Nanobody variants against a mobile element protein

The target was the mobile element protein of Candidatus Enterovibrio escacola, possibly a single domain of it: METFTLDIDNAPNVRFTGERVANAASFDNQSIGSSYNGQTGRWTELSLYKTKGGKFICHQVGRTRRQDERDRFSGKVSETLEEVKEFFGHRWLSKELYAEASIDDVVEVE

The starting nanobody, numbered sequentially along its chain: QVQLVETGGGLVQPGGSLRLSCTASGFSLSTYPTTWYRQAPGKQRELVAVISPLAIYINYTDSVRGRFTISRDNTKNMVYLQMNSLKPEDTAVYYCNVVSGDSWGQGTQVTVSS

Modelled complex:
């Protein structure tokens, strides 16, 4: 168990005792195609925490190496896994996060 | 103390195959996405292939799609690039790196020539 203080843009910082359950980071590019290099100087880091009290903390950081930009921070305190999935979504990066956290990203269909 | 090591390069005839390997000392590759880059003399470094930590996402630059295959073996702390149907324009120094991009190995030379 560890105490964390997370930055969130335009919101109070979030402080809790708990543990990081999973993290995932994207590539330094928007997409890979016919472009020569593809590097943008930007990538996304996702983190999921579980608090001592049983809540989830969702955190996303838009990282940048560009001189005229700042990292972007967003996050949410979530009570349920459904709220966690609503925050992170269902892109490949989120699916990497869910797999590490042992969260099933499944819709049951009859 | 973090160091990336590329191996498996060499001289090969057009149409031949090589398998490049990437490993790291001082950290585990299994927690990071890994990218292969290449740089030919006098040219800028270019992306070749990417693989996410759990291989859920894999992609390639157009010029190698269908000929190169990126893979990983997390139990051995290894990422591979299988290169088939090699062409003279694939001649370059090949590097592996992680998303943060700040630590480069020496690379491994691939030369495709008659």
């Amino acid at each position: 168990m560890e105490t964390f203080t997370l930055d969130i843009d335009n919101a109070p910082n979030v402080r809790f005792t708990g543990e990081r359950v999973a993290n995932a980071a994207s590539f330094d590019n928007q997409s890979i195609g016919s472009s020569y290099n593809g590097q943008t100087g930007r990538w996304t880091e996702l983190s999921l925490y579980k608090t001592k009290g049983g809540k989830f903390i969702c955190h996303q950081v838009g990282r940048t190496r560009r001189q005229d930009e700042r990292d972007r921070f967003s996050g949410k305190v979530s009570e349920t896994l459904e709220e966690v999935k609503e925050f992170f979504g269902h892109r490949w990066l989120s699916k990497e996060l869910y797999a590490e956290a042992s969260i099933d990203d499944v819709v049951e269909v009859e | 103390q973090v160091q990336l090591v590329e191996t498996g390069g060499g001289l090969v005839q057009p149409g031949g195959s090589l398998r490049l390997s990437c490993t790291a000392s001082g950290f585990s590759l299994s927690t990071y996405p890994t990218t292969w880059y290449r740089q030919a003399p006098g040219k800028q470094r270019e992306l070749v292939a990417v693989i996410s930590p759990l291989a859920i996402y894999i992609n390639y630059t157009d010029s190698v799609r269908g000929r190169f295959t990126i893979s990983r073996d997390n139990t051995k702390n290894m990422v591979y690039l299988q290169m088939n149907s090699l062409k003279p324009e694939d001649t370059a120094v090949y590097y592996c790196n992680v998303v943060s991009g700040d630590s480069w190995g020496q690379g491994t030379q691939v030369t495709v020539s008659s």

All structures and outcomes here were computed, and none was tested by experiment.

1. T35→V, in CDR1, was predicted to bind better than the starting nanobody. The start had no reliable binding pose, whereas the variant docked with V35 against F27 in a target loop. Exchanging a hydroxyl for a methyl probably helped this early design settle against the aromatic ring. The variant became the running best.

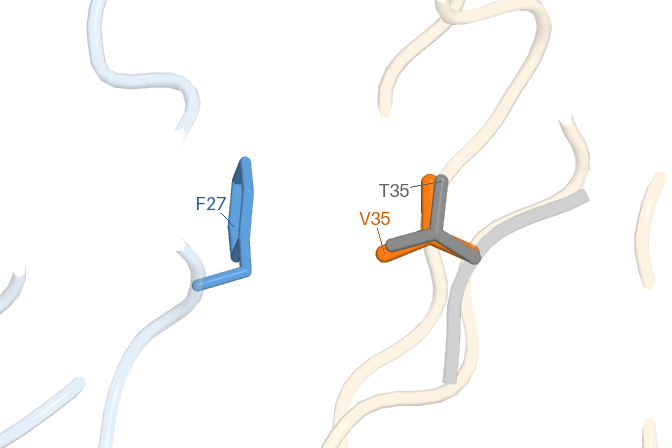
T35→V beside target F27, with the old side chain in gray, the new one in orange and target residues in blue. Each close-up shows one of several predicted models, with close polar atoms joined by dashes; the text follows the consensus of the predictions, so the two can differ.

2. With P33→S + V35→T, both in CDR1, predicted affinity decreased sharply. P33 had rested on target A25, S26 and F27, and V35 on F27, but the variant could not be placed with confidence. Making both positions polar may have left too little nonpolar surface for this patch.

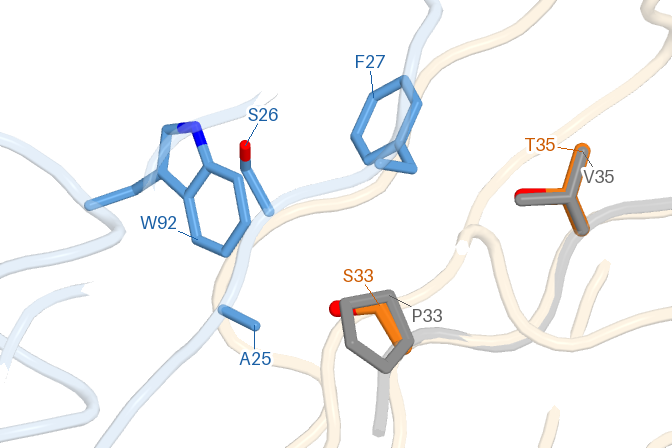
P33→S + V35→T overlaid on the earlier pose, with target A25, S26, F27 and W92.

3. P53→K + G101→R was predicted to bind far better. In CDR2, P53 had only grazed target E96. K53 hydrogen-bonded to the side chain and backbone of target N23, made a backbone hydrogen bond to E96 and formed a salt bridge with E100, linking a target strand to an acidic helix. Binder L54 gained packing on that helix and Y37 on target Q39, while a few other contacts lapsed. In CDR3, R101 merely brushed target R65, as glycine had. The contacts pointed to the lysine, although neither swap was made alone. Both were carried forward.

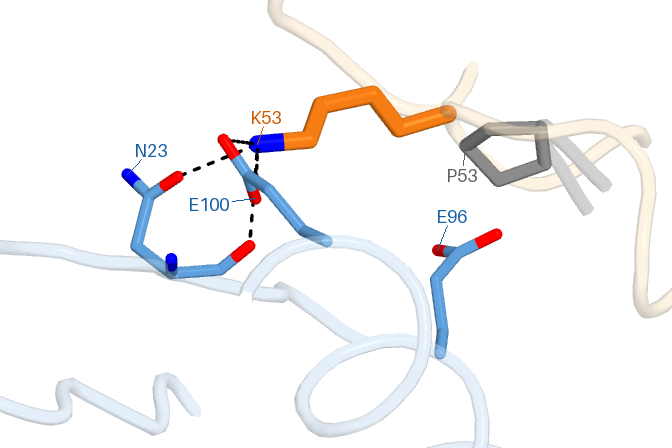
P53→K with target N23, E96 and E100.

4. K53→R + D102→E brought a large decrease in predicted affinity. R53 kept its bonds to target E96 and E100 but lost those to N23. In CDR3, D102 had lain against target R65, whereas the longer E102 found no lasting partner. Binder L54 and V99 also lost some packing. Both swaps preserved charge, which suggested that side-chain shape mattered as well.

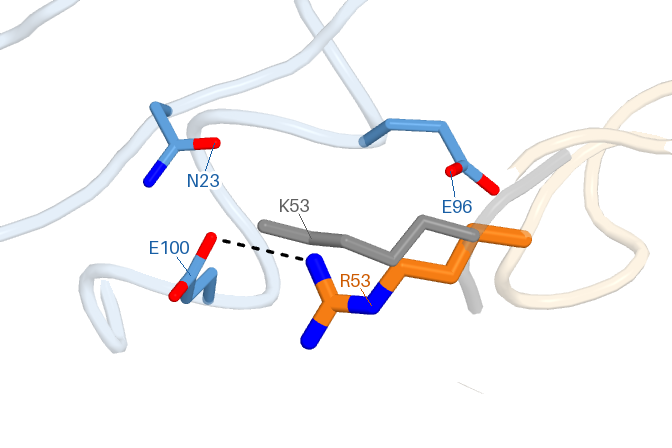
K53→R with target N23, E96 and E100.

5. The variant I51→Q + S100→K was predicted to bind worse. In CDR2, glutamine skimmed target F27 just as isoleucine had. In CDR3, S100 had lightly touched target W43, E45 and R65, and lysine stayed in faint contact with the latter two. These marginal changes did not explain the decrease.

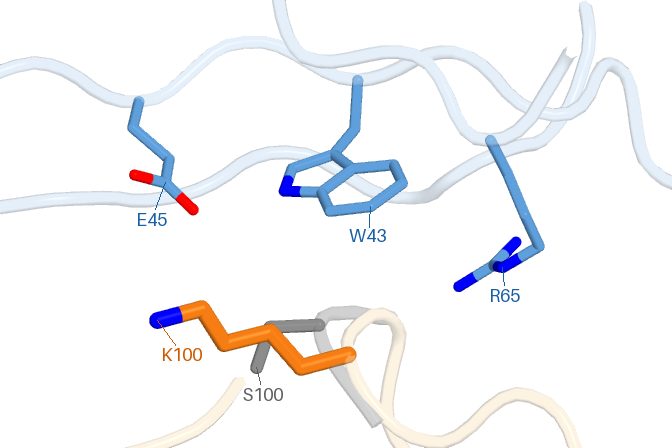
S100→K with target W43, E45 and R65.

6. Predicted affinity decreased with L54→A in CDR2. Leucine had packed against E96, A99 and E100 on the target helix, while alanine retained only the backbone hydrogen bond to E96. Binder S52 and I56 picked up contacts nearby, but these apparently could not replace a side chain large enough to cover the alanine and the glutamates' carbon stems.

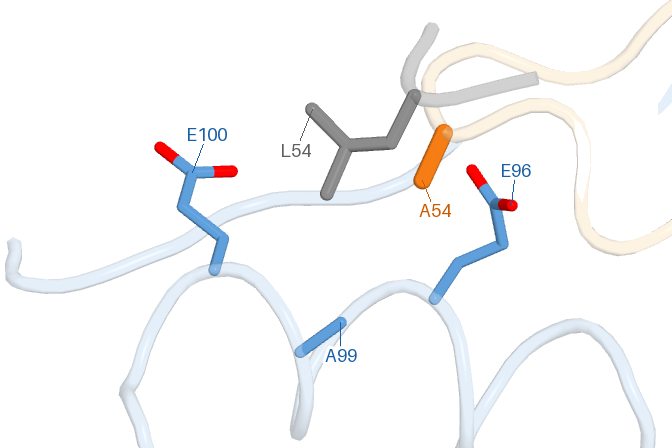
L54→A with target E96, A99 and E100.

7. P33→K + V50→L was predicted to bind much worse. P33 in CDR1 had contacted target A25 and F27, and V50 in CDR2 had also met F27. No dependable pose remained. A long charged residue and a larger aliphatic one may have crowded the ring, but their effects could not be separated.

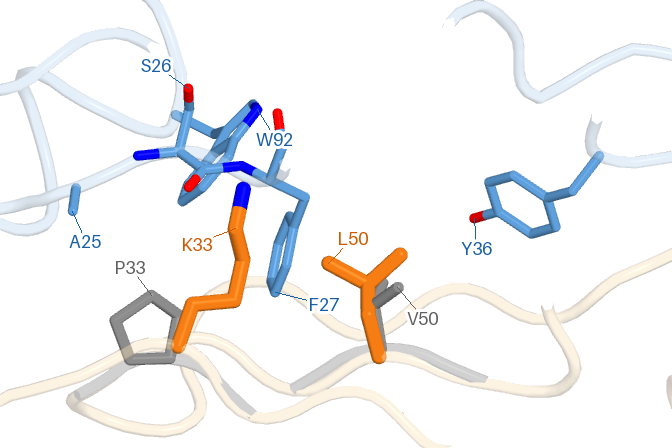
P33→K + V50→L overlaid on the earlier pose, with target A25, S26, F27, Y36 and W92.

8. For V50→F + K53→R, predicted affinity decreased steeply. F50 kept valine's contact with target F27 and also reached W92, but binder Y57 lost its packing on F27, perhaps displaced by the new ring. R53 again held target E96 and E100 while losing N23. The extra aromatic contact did not make up for the losses.

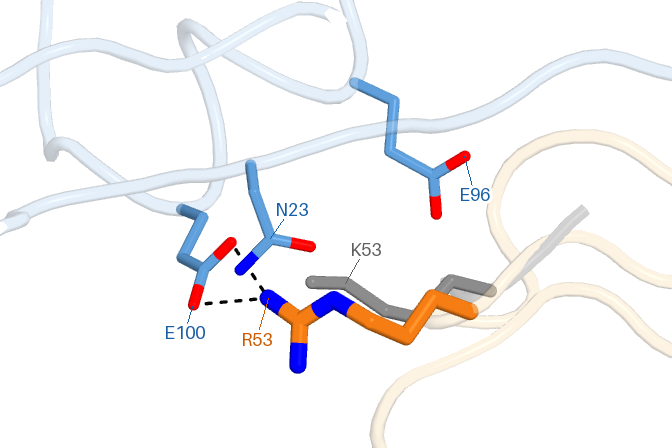
K53→R with target N23, E96 and E100.

9. P33→I + S52→A was also predicted to bind far worse, and its pose was uncertain. Besides replacing the proline that lay on target A25 and F27, it removed the hydroxyl of S52, a CDR2 residue that had packed on target W92 and hydrogen-bonded to E96. Either the altered CDR1 shape or the missing hydrogen-bond donor could have been responsible.

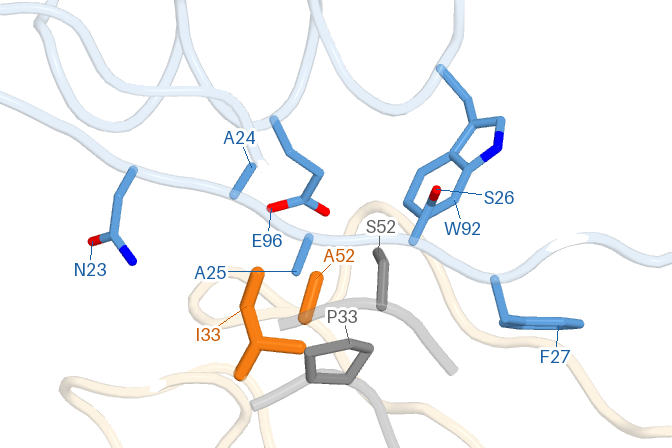
P33→I + S52→A with target N23, A24, A25, S26, F27, W92 and E96.

10. The single CDR2 swap I56→E greatly decreased predicted affinity. Isoleucine had rested on target E96, and with glutamate there the nanobody had no credible placement. Repulsion was the likely cause, since the swap introduced a negative charge beside an acidic residue that several CDR2 positions relied on.

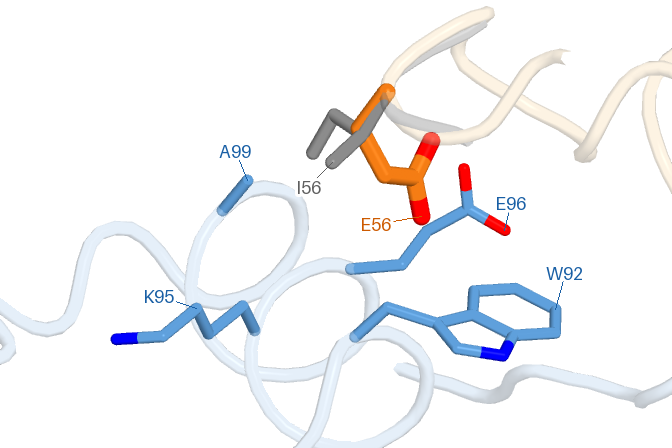
I56→E overlaid on the earlier pose, with target W92, K95, E96 and A99.

11. K53→R on its own was predicted to bind far worse. Arginine preserved the salt bridge with target E100, the backbone bond to E96 and the bond to the N23 backbone. It lost the bond to the N23 side chain, and binder L54 slipped off target A99. Lysine's compact ammonium group seemed to fit between N23 and E100 in a way that the broad guanidinium could not. This swap could therefore have accounted for much of the decrease in variants 4 and 8.

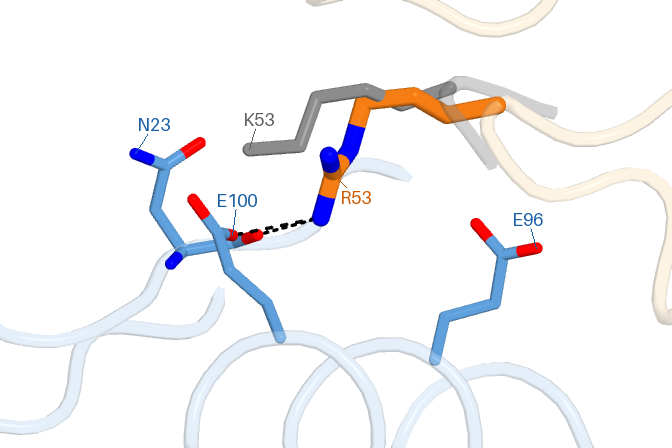
K53→R with target N23, E96 and E100.

12. A large decrease in predicted affinity followed P33→L + L54→A. The swaps disturbed the packing on target A25 and F27 and on the helix at once, and no trustworthy pose emerged. L54→A alone had cost less and kept a pose, so leucine was probably a poor substitute for the compact, rigid proline.

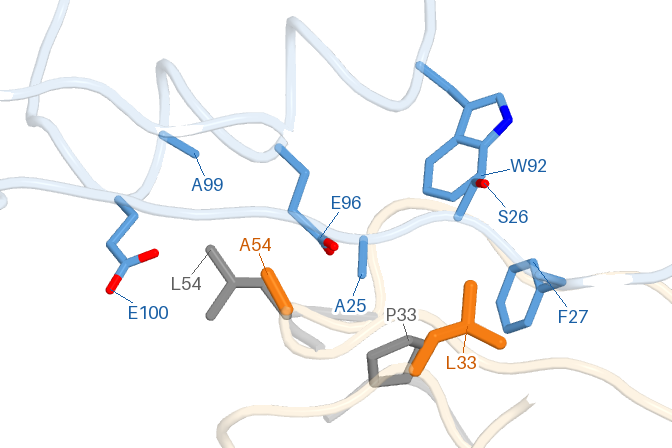
P33→L + L54→A overlaid on the earlier pose, with target A25, S26, F27, W92, E96, A99 and E100.

13. V35→W + S100→E was predicted to bind much worse. W35 extended valine's contact with target F27 to D28, and CDR2 gained contacts with target E96. However, E100 of the binder sat close to E45 of the target, where serine had been neutral. Repulsion between the two was a plausible cause, though tryptophan's bulk may also have contributed.

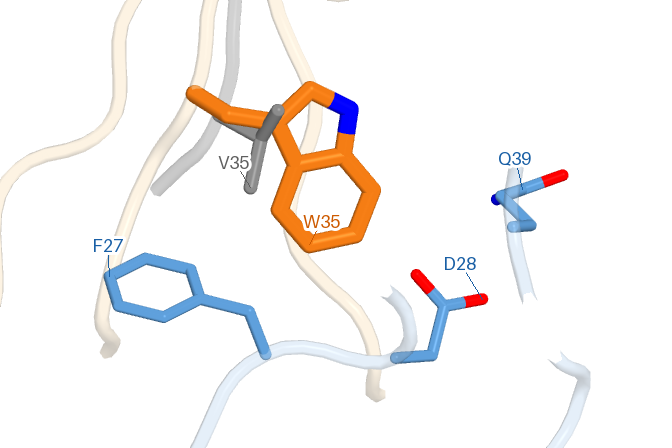
V35→W with target F27, D28 and Q39.

14. With P33→S + S100→N, predicted affinity again decreased sharply. N100 packed on and hydrogen-bonded to target W43, which serine had only brushed, but S33 kept just F27 and lost target A25. Although binder I56 gained target K95, L54 lost target A99 and E100, and V99 lost target D28. The new hydrogen bond seemed to be outweighed by looser packing across the interface.

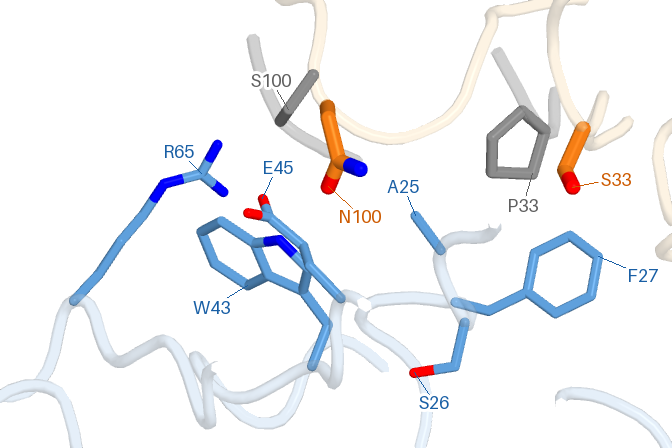
P33→S + S100→N with target A25, S26, F27, W43, E45 and R65.

15. The CDR2 pair V50→F + Y57→V was predicted to bind far worse and gave no reliable pose. V50 had touched target F27, and Y57 had spanned F27 and W92. Moving the aromatic ring from position 57 to 50 apparently failed to reproduce that fit.

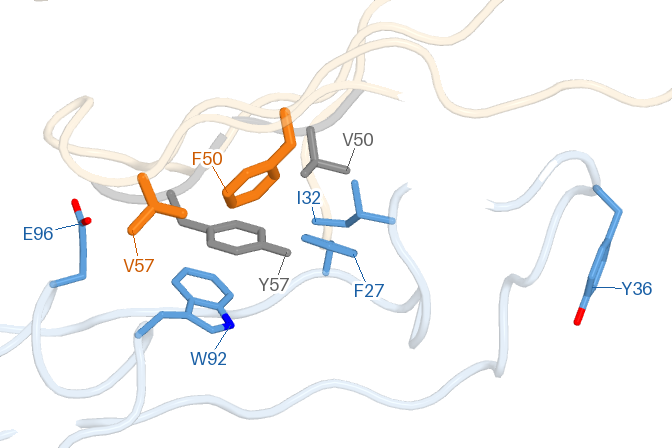
V50→F + Y57→V with target F27, I32, Y36, W92 and E96.

16. P33→S + K53→R decreased predicted affinity by a wide margin. It replaced both the proline on target A25 and F27 and the lysine between N23 and E100, leaving the binding mode unresolved. Arginine alone had still allowed a pose, which suggested that serine added to the disruption.

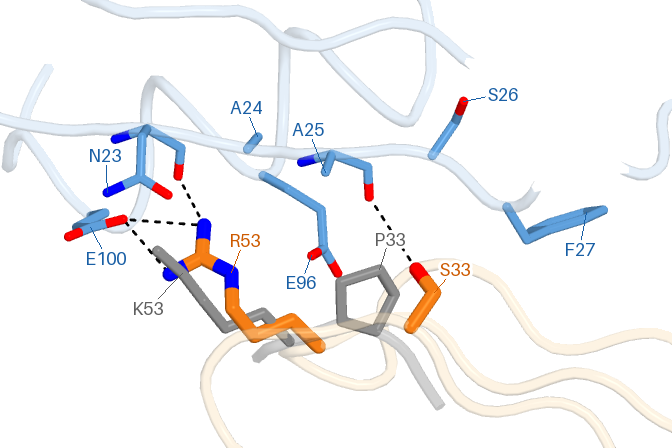
P33→S + K53→R with target N23, A24, A25, S26, F27, E96 and E100.

17. V35→T + I56→T was predicted to bind better. Where isoleucine had simply packed on target E96, T56 formed a hydrogen bond, its neutral hydroxyl suiting the carboxylate. T35 only grazed target F27, and binder L54 and V99 lost their contacts with target A99 and F27, respectively. The new bond was the likeliest source of the gain, though it was not isolated, and valine at 35 no longer appeared necessary. The variant became the running best.

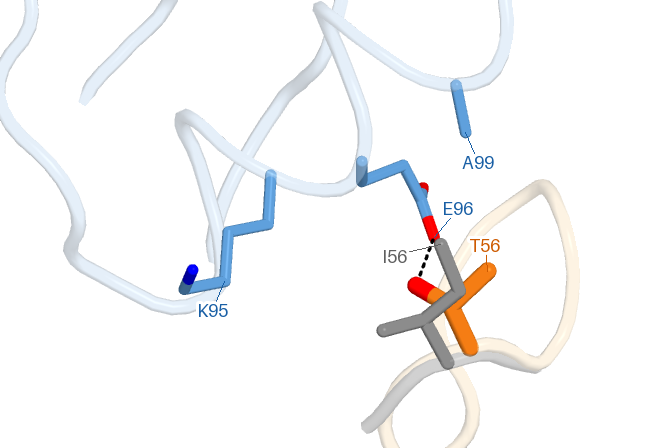
I56→T with target K95, E96 and A99.

Variant 17 was the best design overall, with a confidently modelled interface and far higher predicted affinity than the start. Position 35 had returned to threonine, leaving P53→K + I56→T + G101→R as the net change: QVQLVETGGGLVQPGGSLRLSCTASGFSLSTYPTTWYRQAPGKQRELVAVISKLATYINYTDSVRGRFTISRDNTKNMVYLQMNSLKPEDTAVYYCNVVSRDSWGQGTQVTVSS

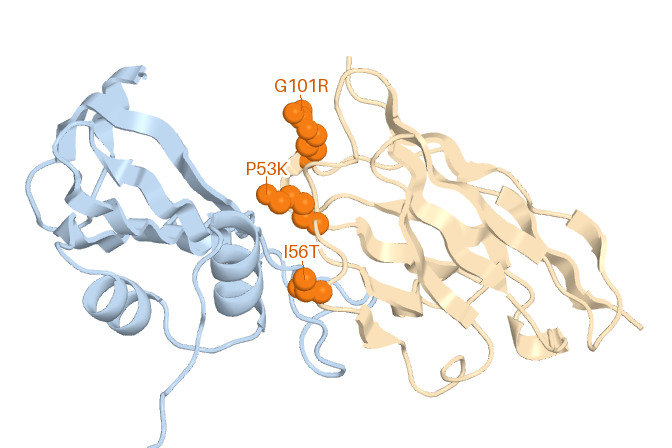
The final complex, with the target in pale blue, the binder in pale orange and side chains differing from the start as orange spheres.

Against this target, the predictions favored a CDR2 matched to the acidic helix. Lysine at 53 joined target N23 to E100, leucine at 54 covered E96 and E100, and small hydroxyl residues at 52 and 56 hydrogen-bonded to E96. Around target F27, they favored the close fit of binder P33, V50 and Y57, with the tyrosine also reaching W92, although these positions were only ever changed in pairs of swaps. Position 35 accommodated a small valine or threonine.

CDR3 and the framework completed the modelled interface. Binder V99 packed on target D28 and W43 and made a backbone hydrogen bond to R65, the small, neutral S100 lay on W43, and D102 formed a salt bridge with R65. Binder Y37 hydrogen-bonded to target D28 and, together with W104, packed on Q39.

The clearest swaps to avoid, each predicted to weaken binding on its own, were arginine at 53, alanine at 54 and glutamate at 56. Paired swaps also argued, less directly, against replacing P33, adding bulk around target F27 or placing an acidic residue near target E45.